# Editing an antibody against a PAAR domain-containing protein

An arginine on a loop of the target, a bacterial PAAR domain-containing protein, meets both chains of an antibody Fv. Around it lie other basic residues, a proline and several polar side chains. Structures and outcomes here are computed rather than measured, with each effect drawn from comparing predicted interfaces.

Target: MPGIARTSTDAAQGIITGPGSRTVRANNKKVSIERDNVAGHGDSPHSAPRLTSNYSNSVFADGKKVAKSGTVATCGHTVSPGSSDVKVP

Starting Fv: VH: EVQLVESGGGVVQPGRSLRLSCAASEFTLSDYEMHWVRQAPGKGLEWVALIIYRSSSTYYADSVKGRFTISRDNSKNTLYLQMNSLRAEDTAVYYCARQLRDDDYYYSGMGVWGQGTTVTVSS VL: EIVMTQSPAFMSATPGDKVNISCKASQDIDNDLNWYQQKPGEAAIFIIQEASKLIPGISPRFSGSGYGTDFTLTINNIESEDAAYYFCLQDDMLPETFGGGTKVEIK

This is the structural model for those sequences.
Amino acid sequence: MPGIARTSTDAAQGIITGPGSRTVRANNKKVSIERDNVAGHGDSPHSAPRLTSNYSNSVFADGKKVAKSGTVATCGHTVSPGSSDVKVP
Amino acid sequence: EVQLVESGGGVVQPGRSLRLSCAASEFTLSDYEMHWVRQAPGKGLEWVALIIYRSSSTYYADSVKGRFTISRDNSKNTLYLQMNSLRAEDTAVYYCARQLRDDDYYYSGMGVWGQGTTVTVSS
Amino acid sequence: EIVMTQSPAFMSATPGDKVNISCKASQDIDNDLNWYQQKPGEAAIFIIQEASKLIPGISPRFSGSGYGTDFTLTINNIESEDAAYYFCLQDDMLPETFGGGTKVEIK
Repeated sequence: MPGIARTSTDAAQGIITGPGSRTVRANNKKVSIERDNVAGHGDSPHSAPRLTSNYSNSVFADGKKVAKSGTVATCGHTVSPGSSDVKVP
Repeated sequence: EVQLVESGGGVVQPGRSLRLSCAASEFTLSDYEMHWVRQAPGKGLEWVALIIYRSSSTYYADSVKGRFTISRDNSKNTLYLQMNSLRAEDTAVYYCARQLRDDDYYYSGMGVWGQGTTVTVSS
Repeated sequence: EIVMTQSPAFMSATPGDKVNISCKASQDIDNDLNWYQQKPGEAAIFIIQEASKLIPGISPRFSGSGYGTDFTLTINNIESEDAAYYFCLQDDMLPETFGGGTKVEIK
């Protein structure tokens, strides 16, 4: 199972900036959720990316799908590495 | 125009209950995370409660936990704060506030505030 | 819970001044720090998101900086309309917590 994605920690080339879950943490960082912002890392489409697809199928935080290793950003990059010990489907 | 209007404030004795309402217009309340914030006379702002977008999950400040309940009625597009076992220190202006929507610009922060309703708890 | 400490509690400024308001968190909150302006008898207005992002429609005389535990709100070329209370708010961890506020008066 892929590792859960974390704000300020995991990246789709750019670090996931959030806002993330206000209630659920993994490894003492906010769990990343659908449509979280990704730091800009180049010209469009990399200038202001957001998470967009391949979230967890069944795990929710704050009523939103949780992101994981392999979640896709609008720039085409995928989230890595994800948590080494907190895993989601 | 997006608006939040609080009502239901008043003067009550300690130990009594009061329910505040926050009527939302020009947006669907259940699509947003909603907060209550209060301000005692001459004091700063205090975060009170949160209800999560499309969920029944609720969260409270320690000072009100077990006494206050945030809820919403989607058919009336209205947010509520049920306040039980009221104390003198609950005297404040109570604001409802809307979290920024995830489709607009930003997900964090309370972008829309009501004008407040005053609760006075005194013997 | 995370304690937010604002300083100074009160300041007086002259029009045209540059003023700084400090907000310090009791633990690392990354950039999860917002700033609000509140004029007497009014609801608060959201001015700075995520430590440094100016809210659309807010004067560019306002700016914010900081990361981790130490944050600053800066008001350049302060004007009489800027007389207000200013509050920081952390939203890194529930319960969300405000700083004690800073009252800014204009000469």

Numbering is sequential along each chain. Binder residues are marked VH or VL, and unmarked residues belong to the target.

At the start, that arginine, Arg22, forms salt bridges with VH Glu33 and VL Glu96, hydrogen-bonds to VH Gln99 and rests against VL Leu94. VL Asp30, VL Asp32 and VL Asp92 pair with Lys29, Lys30 and Arg25, respectively. Each variant is built on the running best, initially this design.

## VH Glu33Arg, Tyr59Asp and Ser108Ala with VL Asp91Glu

With these four edits, the binder likely ranks below the running best. Previously, VH Glu33 pairs with Arg22 and Lys64, VH Tyr59 lies against Thr23, VH Ser108 grazes Pro19, and VL Asp91 has a backbone hydrogen bond with Lys30. The variant cannot be placed reliably. Reversing a charge beside basic residues may cause repulsion, but no edit is isolated.

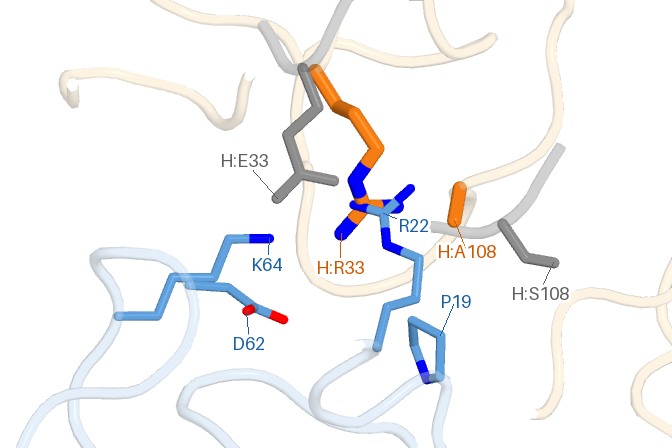
VH Glu33Arg and Ser108Ala are overlaid on the earlier pose near Pro19, Arg22 and Lys64, with old side chains gray, new ones orange and target residues blue. In every panel, a dashed line is a polar contact in that particular model; the text follows the consensus of the predictions, so the two can differ.

## VL Asp92Tyr

The VL Asp92Tyr variant is predicted to be less able to bind the target. The CDR-L3 aspartate holds Arg25 through a salt bridge and a backbone hydrogen bond. Tyrosine's contacts are uncertain, but a bulky neutral ring cannot replace the charge pairing, which plausibly explains the loss.

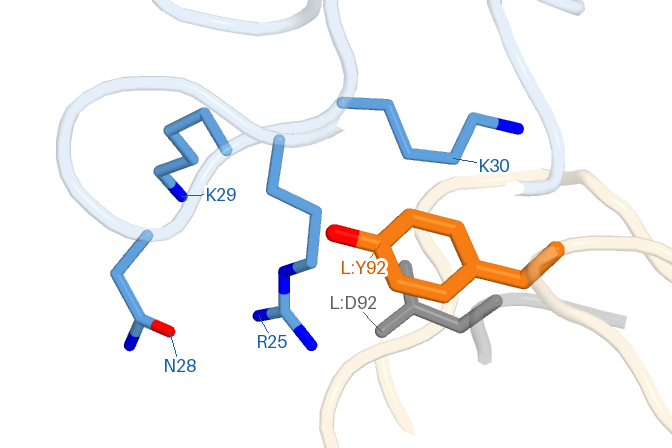
VL Asp92Tyr is shown with Arg25, Lys29 and Lys30.

## VH Tyr107Arg with VL Leu94Arg

Introducing VH Tyr107Arg and VL Leu94Arg decreases predicted affinity. The tyrosine lies against Arg50 and hydrogen-bonds to it, while the leucine contacts Arg22 and Thr23. No dependable pose emerges afterward. Both edits put positive charge where a target arginine would sit, so either could be responsible.

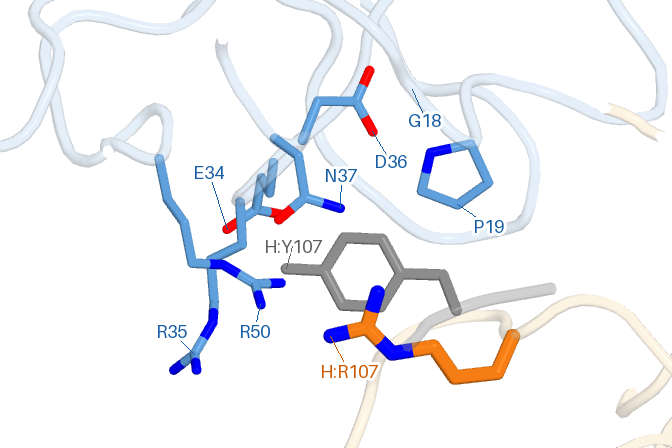
VH Tyr107Arg is shown with Arg35, Asn37 and Arg50.

## VL Leu94Asn

Against the target, VL Leu94Asn is expected to perform worse than the running best. Leucine offers a nonpolar surface to Arg22 and Thr23, and with asparagine the binding geometry is unresolved. Arginine has a hydrocarbon stem as well as a charged tip, and a polar amide probably covers it less well.

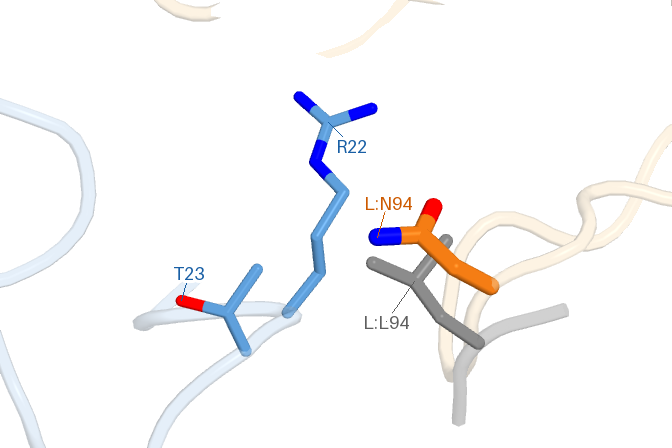
VL Leu94Asn appears beside Arg22 and Thr23.

## VH Ile52Thr and Tyr53Ser

Relative to the running best, VH Ile52Thr with Tyr53Ser probably binds about the same. These CDR-H2 residues originally lean on Asp62 and Lys64, respectively, and their smaller replacements make no lasting contact. VH Glu33 also releases Lys64, and VH Tyr107 leaves Arg50. The contacts do not explain why this costs so little. The starting design stays the running best.

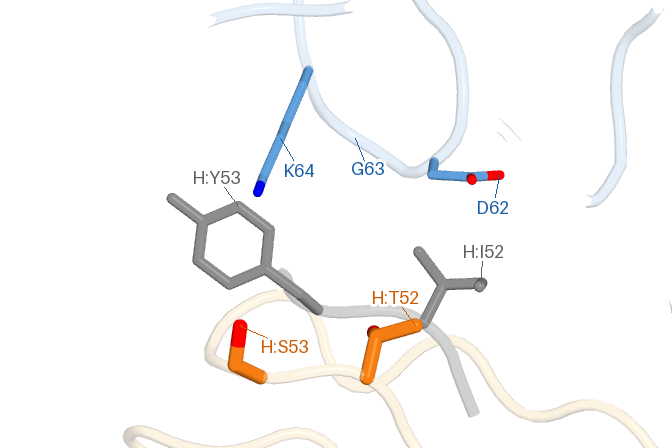
VH Ile52Thr and Tyr53Ser appear with Asp62, Gly63 and Lys64.

## VH Tyr53Pro

With VH Tyr53Pro applied, predicted binding is enhanced. Proline gives up tyrosine's contact with Lys64 and only brushes Gly63. In CDR-H3, VH Tyr107 leaves Arg50, VH Asp103 gains a backbone hydrogen bond with it, and VH Tyr105 settles against Asn37 with a hydrogen bond. Proline restricts the backbone, so it may help indirectly through loop shape. The edit is carried forward.

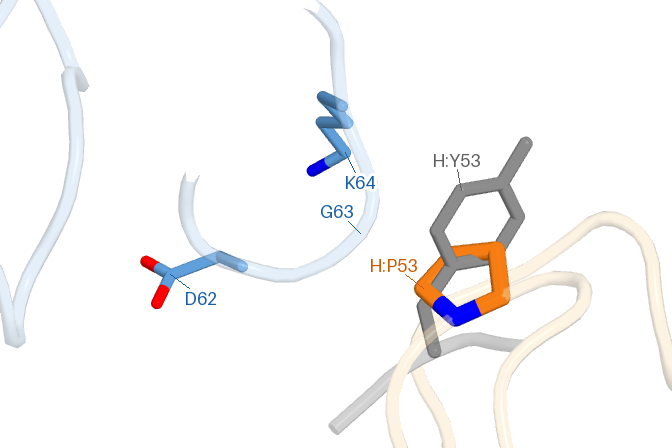
VH Tyr53Pro appears with Asp62, Gly63 and Lys64.

## VH Tyr105Asp with VL Asp30Ile, Asn31Gln and Leu94Asn

With these four edits, the binder likely ranks far below the running best. They remove the VH ring on Asn37, the VL charge paired with Lys29 and the VL leucine against Arg22 and Thr23, and lengthen a side chain near Thr17. The new contacts cannot be assigned. VL Leu94Asn is already unfavorable alone on an earlier design, but its share here is unknown.

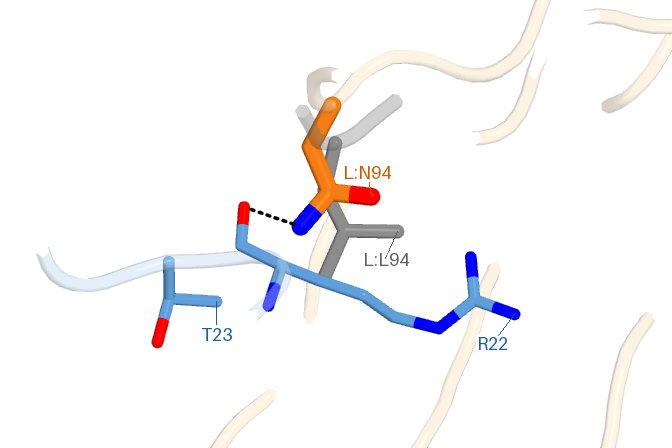
VL Leu94Asn, one of this variant's edits, is drawn with Arg22 and Thr23.

## VH Pro53Asn

The VH Pro53Asn variant is predicted to be less able to bind. A glancing contact with Gly63 becomes one with Asp62. VH Gln99 bonds to Arg22 and VH Asp102 pairs with Arg50, but VH Asp103 loses Arg50, and VH Tyr106 loses its Pro19 contact and its backbone bond with Asn37. This again suggests that proline acts through loop arrangement.

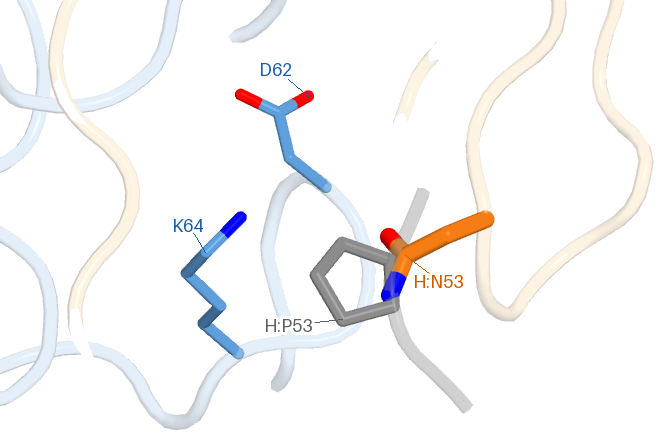
VH Pro53Asn is drawn with Asp62 and Lys64.

## VH Ser108Tyr with VL Glu50Asp

Introducing VH Ser108Tyr and VL Glu50Asp increases predicted affinity. Tyrosine keeps serine's contact with Pro19, while the shorter VL acid loses a hydrogen bond to Thr17. Among other shifts, VH Tyr106 meets Arg50 and VL Asp30 bonds to Ser8. Aromatic rings stack well on proline, a plausible but unisolated source of the gain. Both edits are kept.

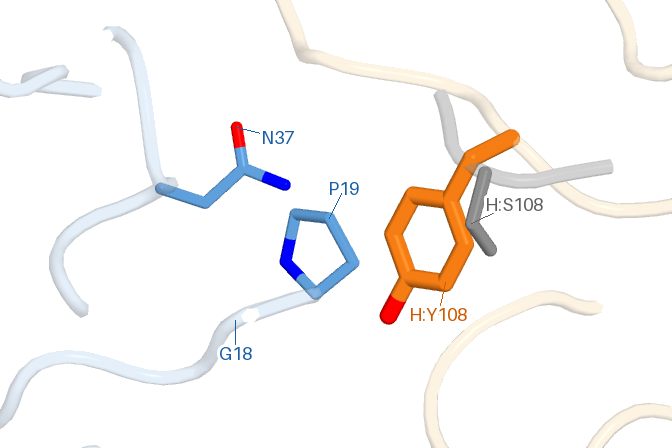
VH Ser108Tyr is drawn with Gly18, Pro19 and Asn37.

## VH Tyr106Lys

Against the target, VH Tyr106Lys is expected to perform worse than the running best. Tyrosine spans Pro19 and Arg50, hydrogen-bonds to Lys64 and has a backbone bond with Asn37. Lysine keeps only the Arg50 contact, and neighboring VH Asp103 and VH Tyr105 lose contacts too. A flexible cation seems a poor substitute for a broad ring on this basic surface.

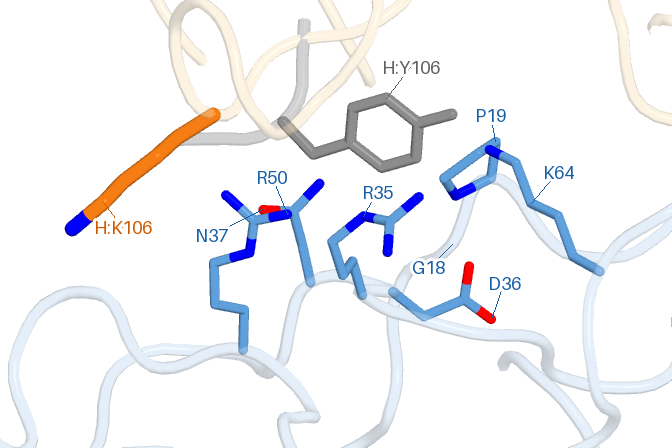
VH Tyr106Lys is shown with Pro19, Asn37, Arg50 and Lys64.

## VH Gln99Asp and Asp104Ser with VL Asp30Asn and Asn31Thr

Relative to the running best, this four-edit variant is predicted to bind better. VH Gln99 has no stable contact by now, whereas VH Asp99 forms a salt bridge with Arg22. VL Asn30 stays against Ser8 and trades the Lys29 salt bridge for a hydrogen bond. VH Ser104 and VL Thr31 shed faint contacts. Elsewhere, VH Arg101 reaches Pro19 and VH Asp103 pairs with Lys64. The new charge pairs may help, though the edits cannot be separated. All four are kept.

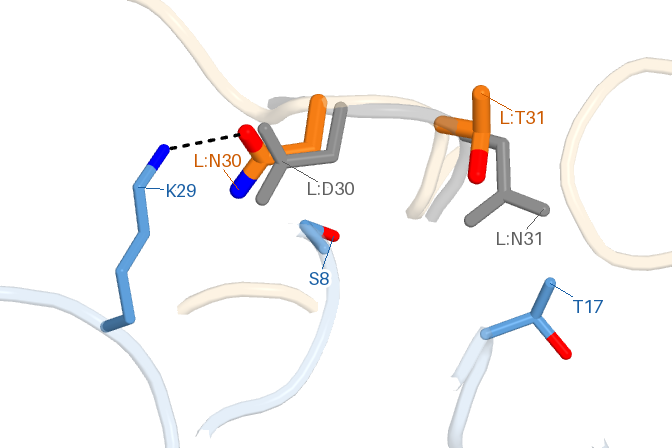
VL Asp30Asn and Asn31Thr are shown with Ser8, Thr17 and Lys29.

## VH Asp99Gly

With VH Asp99Gly applied, modelled binding is reduced. Glycine loses the salt bridge to Arg22 and the pose shifts, with VH Leu100 replacing VH Arg101 on Pro19 and VH Asp102 replacing VH Asp103 at Lys64. Lost charge and added backbone freedom could both contribute.

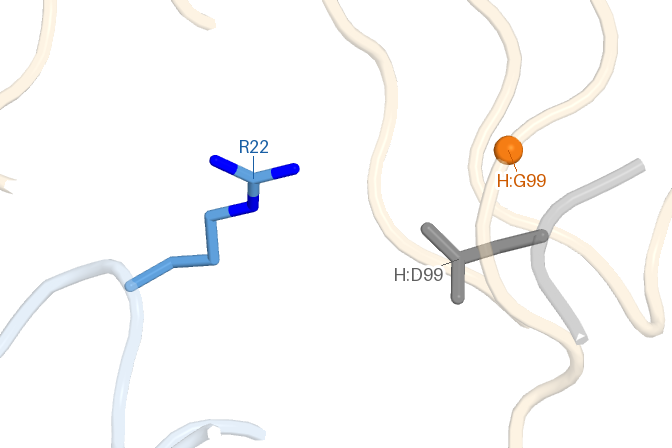
VH Asp99Gly is shown with Arg22.

## VL Leu94Ala

With VL Leu94Ala, the binder likely ranks far below the running best. Leucine rests against Arg22, while the alanine variant has no trustworthy placement. Since both small, nonpolar alanine and similarly sized, polar asparagine fall short of leucine, this position appears to need bulk and hydrophobicity together.

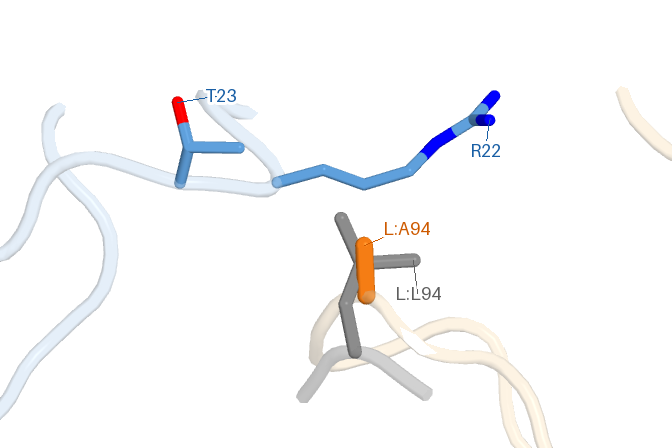
VL Leu94Ala appears beside Arg22 and Thr23.

## VH Arg101Gln

The VH Arg101Gln variant is predicted to be less able to bind. The binder's arginine lies on Pro19 despite the like charge of nearby Arg22. Glutamine only skims Lys64, the pose moves, and VH Asp103 loses its bonds with Arg35 and Lys64. The long side chain's packing may outweigh its electrostatic cost.

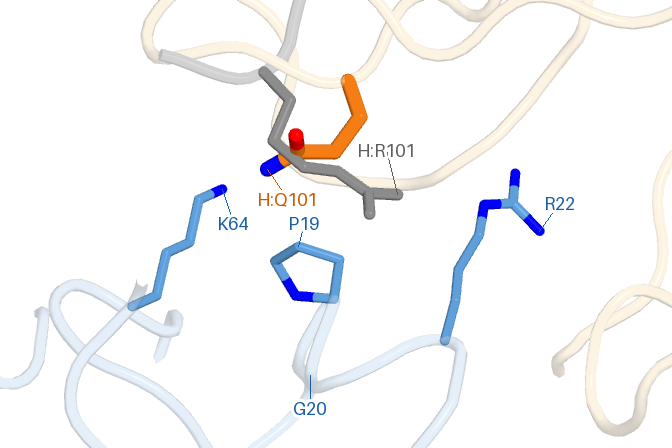
VH Arg101Gln appears with Pro19, Arg22 and Lys64.

## VH Asp103Ser

Introducing VH Asp103Ser leaves predicted affinity about unchanged. Serine gives up the Lys64 salt bridge and the packing against Arg35, but keeps the backbone hydrogen bond with Arg35. The side chain may matter little, since salt bridges often barely repay the cost of shedding water. The running best retains aspartate.

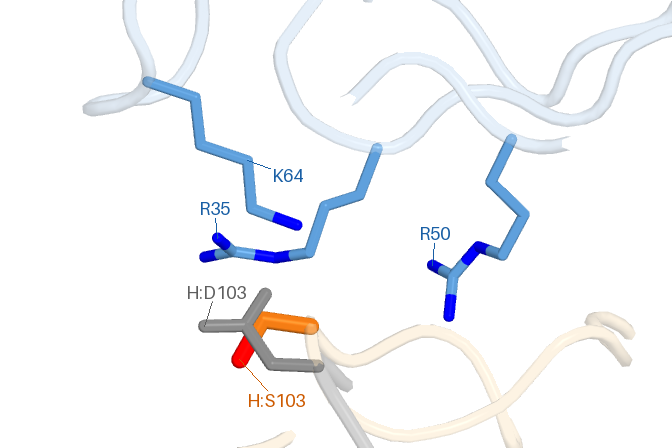
VH Asp103Ser appears with Arg35, Arg50 and Lys64.

## VL Lys53Thr

Against the target, VL Lys53Thr is expected to perform far better than the running best. The CDR-L2 lysine only grazes Asn37, and threonine makes no persistent contact. VH Arg101 leaves Pro19 to hydrogen-bond with Asn37, nearing Arg50, and VH Asp99 loses its Arg22 salt bridge. Removing a positive charge may ease repulsion or make room for VH Arg101, but the contacts do not explain so large a gain. The edit is carried forward.

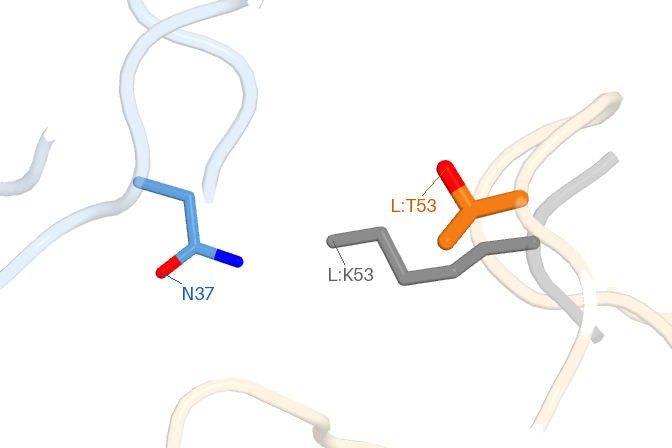
VL Lys53Thr is drawn with Asn37.

## VL Asp50Gln

Relative to the running best, VL Asp50Gln is predicted to bind worse. Aspartate scarcely reaches Thr17, whereas glutamine lies against it and hydrogen-bonds to its backbone. VH Asp99 regains Arg22, but VH Arg101 abandons Asn37 and returns to Pro19, near Arg22. That reversal, or the lost negative charge, may outweigh the added contacts. The edit is dropped.

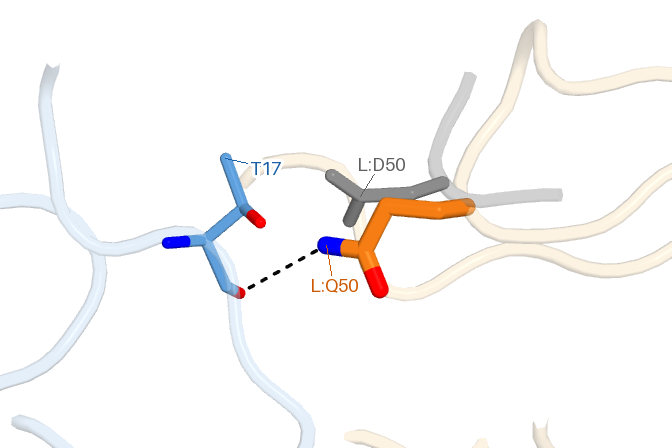
VL Asp50Gln is drawn with Thr17.

## The final design

The overall best carries VH Tyr53Pro, Gln99Asp, Asp104Ser and Ser108Tyr, with VL Asp30Asn, Asn31Thr, Glu50Asp and Lys53Thr. It is predicted to bind far better than the start, and its interface is modelled with confidence.

Final Fv: VH: EVQLVESGGGVVQPGRSLRLSCAASEFTLSDYEMHWVRQAPGKGLEWVALIIPRSSSTYYADSVKGRFTISRDNSKNTLYLQMNSLRAEDTAVYYCARDLRDDSYYYYGMGVWGQGTTVTVSS VL: EIVMTQSPAFMSATPGDKVNISCKASQDINTDLNWYQQKPGEAAIFIIQDASTLIPGISPRFSGSGYGTDFTLTINNIESEDAAYYFCLQDDMLPETFGGGTKVEIK

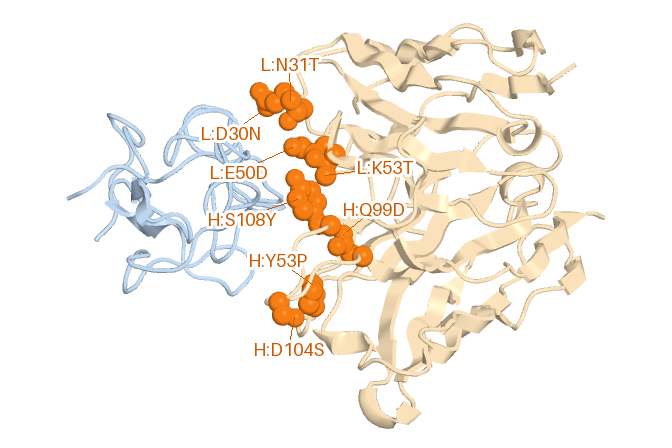
The final complex shows the target in pale blue, the binder in pale orange and changed side chains as orange spheres.

## What this target wants from a binder

The predictions favor surrounding Arg22 with acids, VH Glu33 and VL Glu96, and with nonpolar bulk from VL Leu94, VH Leu50 and VH Ile52. Further acids meet the neighboring basic patch, VL Asp92 at Arg25 and VL Asp32 at Lys30.

In CDR-H3, they favor aromatic surface, with VH Tyr106 against Asn37, Ala48 and Arg50, and VH Tyr108 against Gly18 and Pro19. They also prefer VH Pro53, VH Asp99, VL Asp50 and VL Thr53, although these end with little direct contact.

They argue against shrinking VL Leu94 or making it polar, removing the acid at VL 50, VL 92 or VH 99, and adding positive charge opposite the target's arginines. One existing cation is worth keeping: VH Arg101, which the predictions prefer to glutamine and which ends up hydrogen-bonded to Asn37.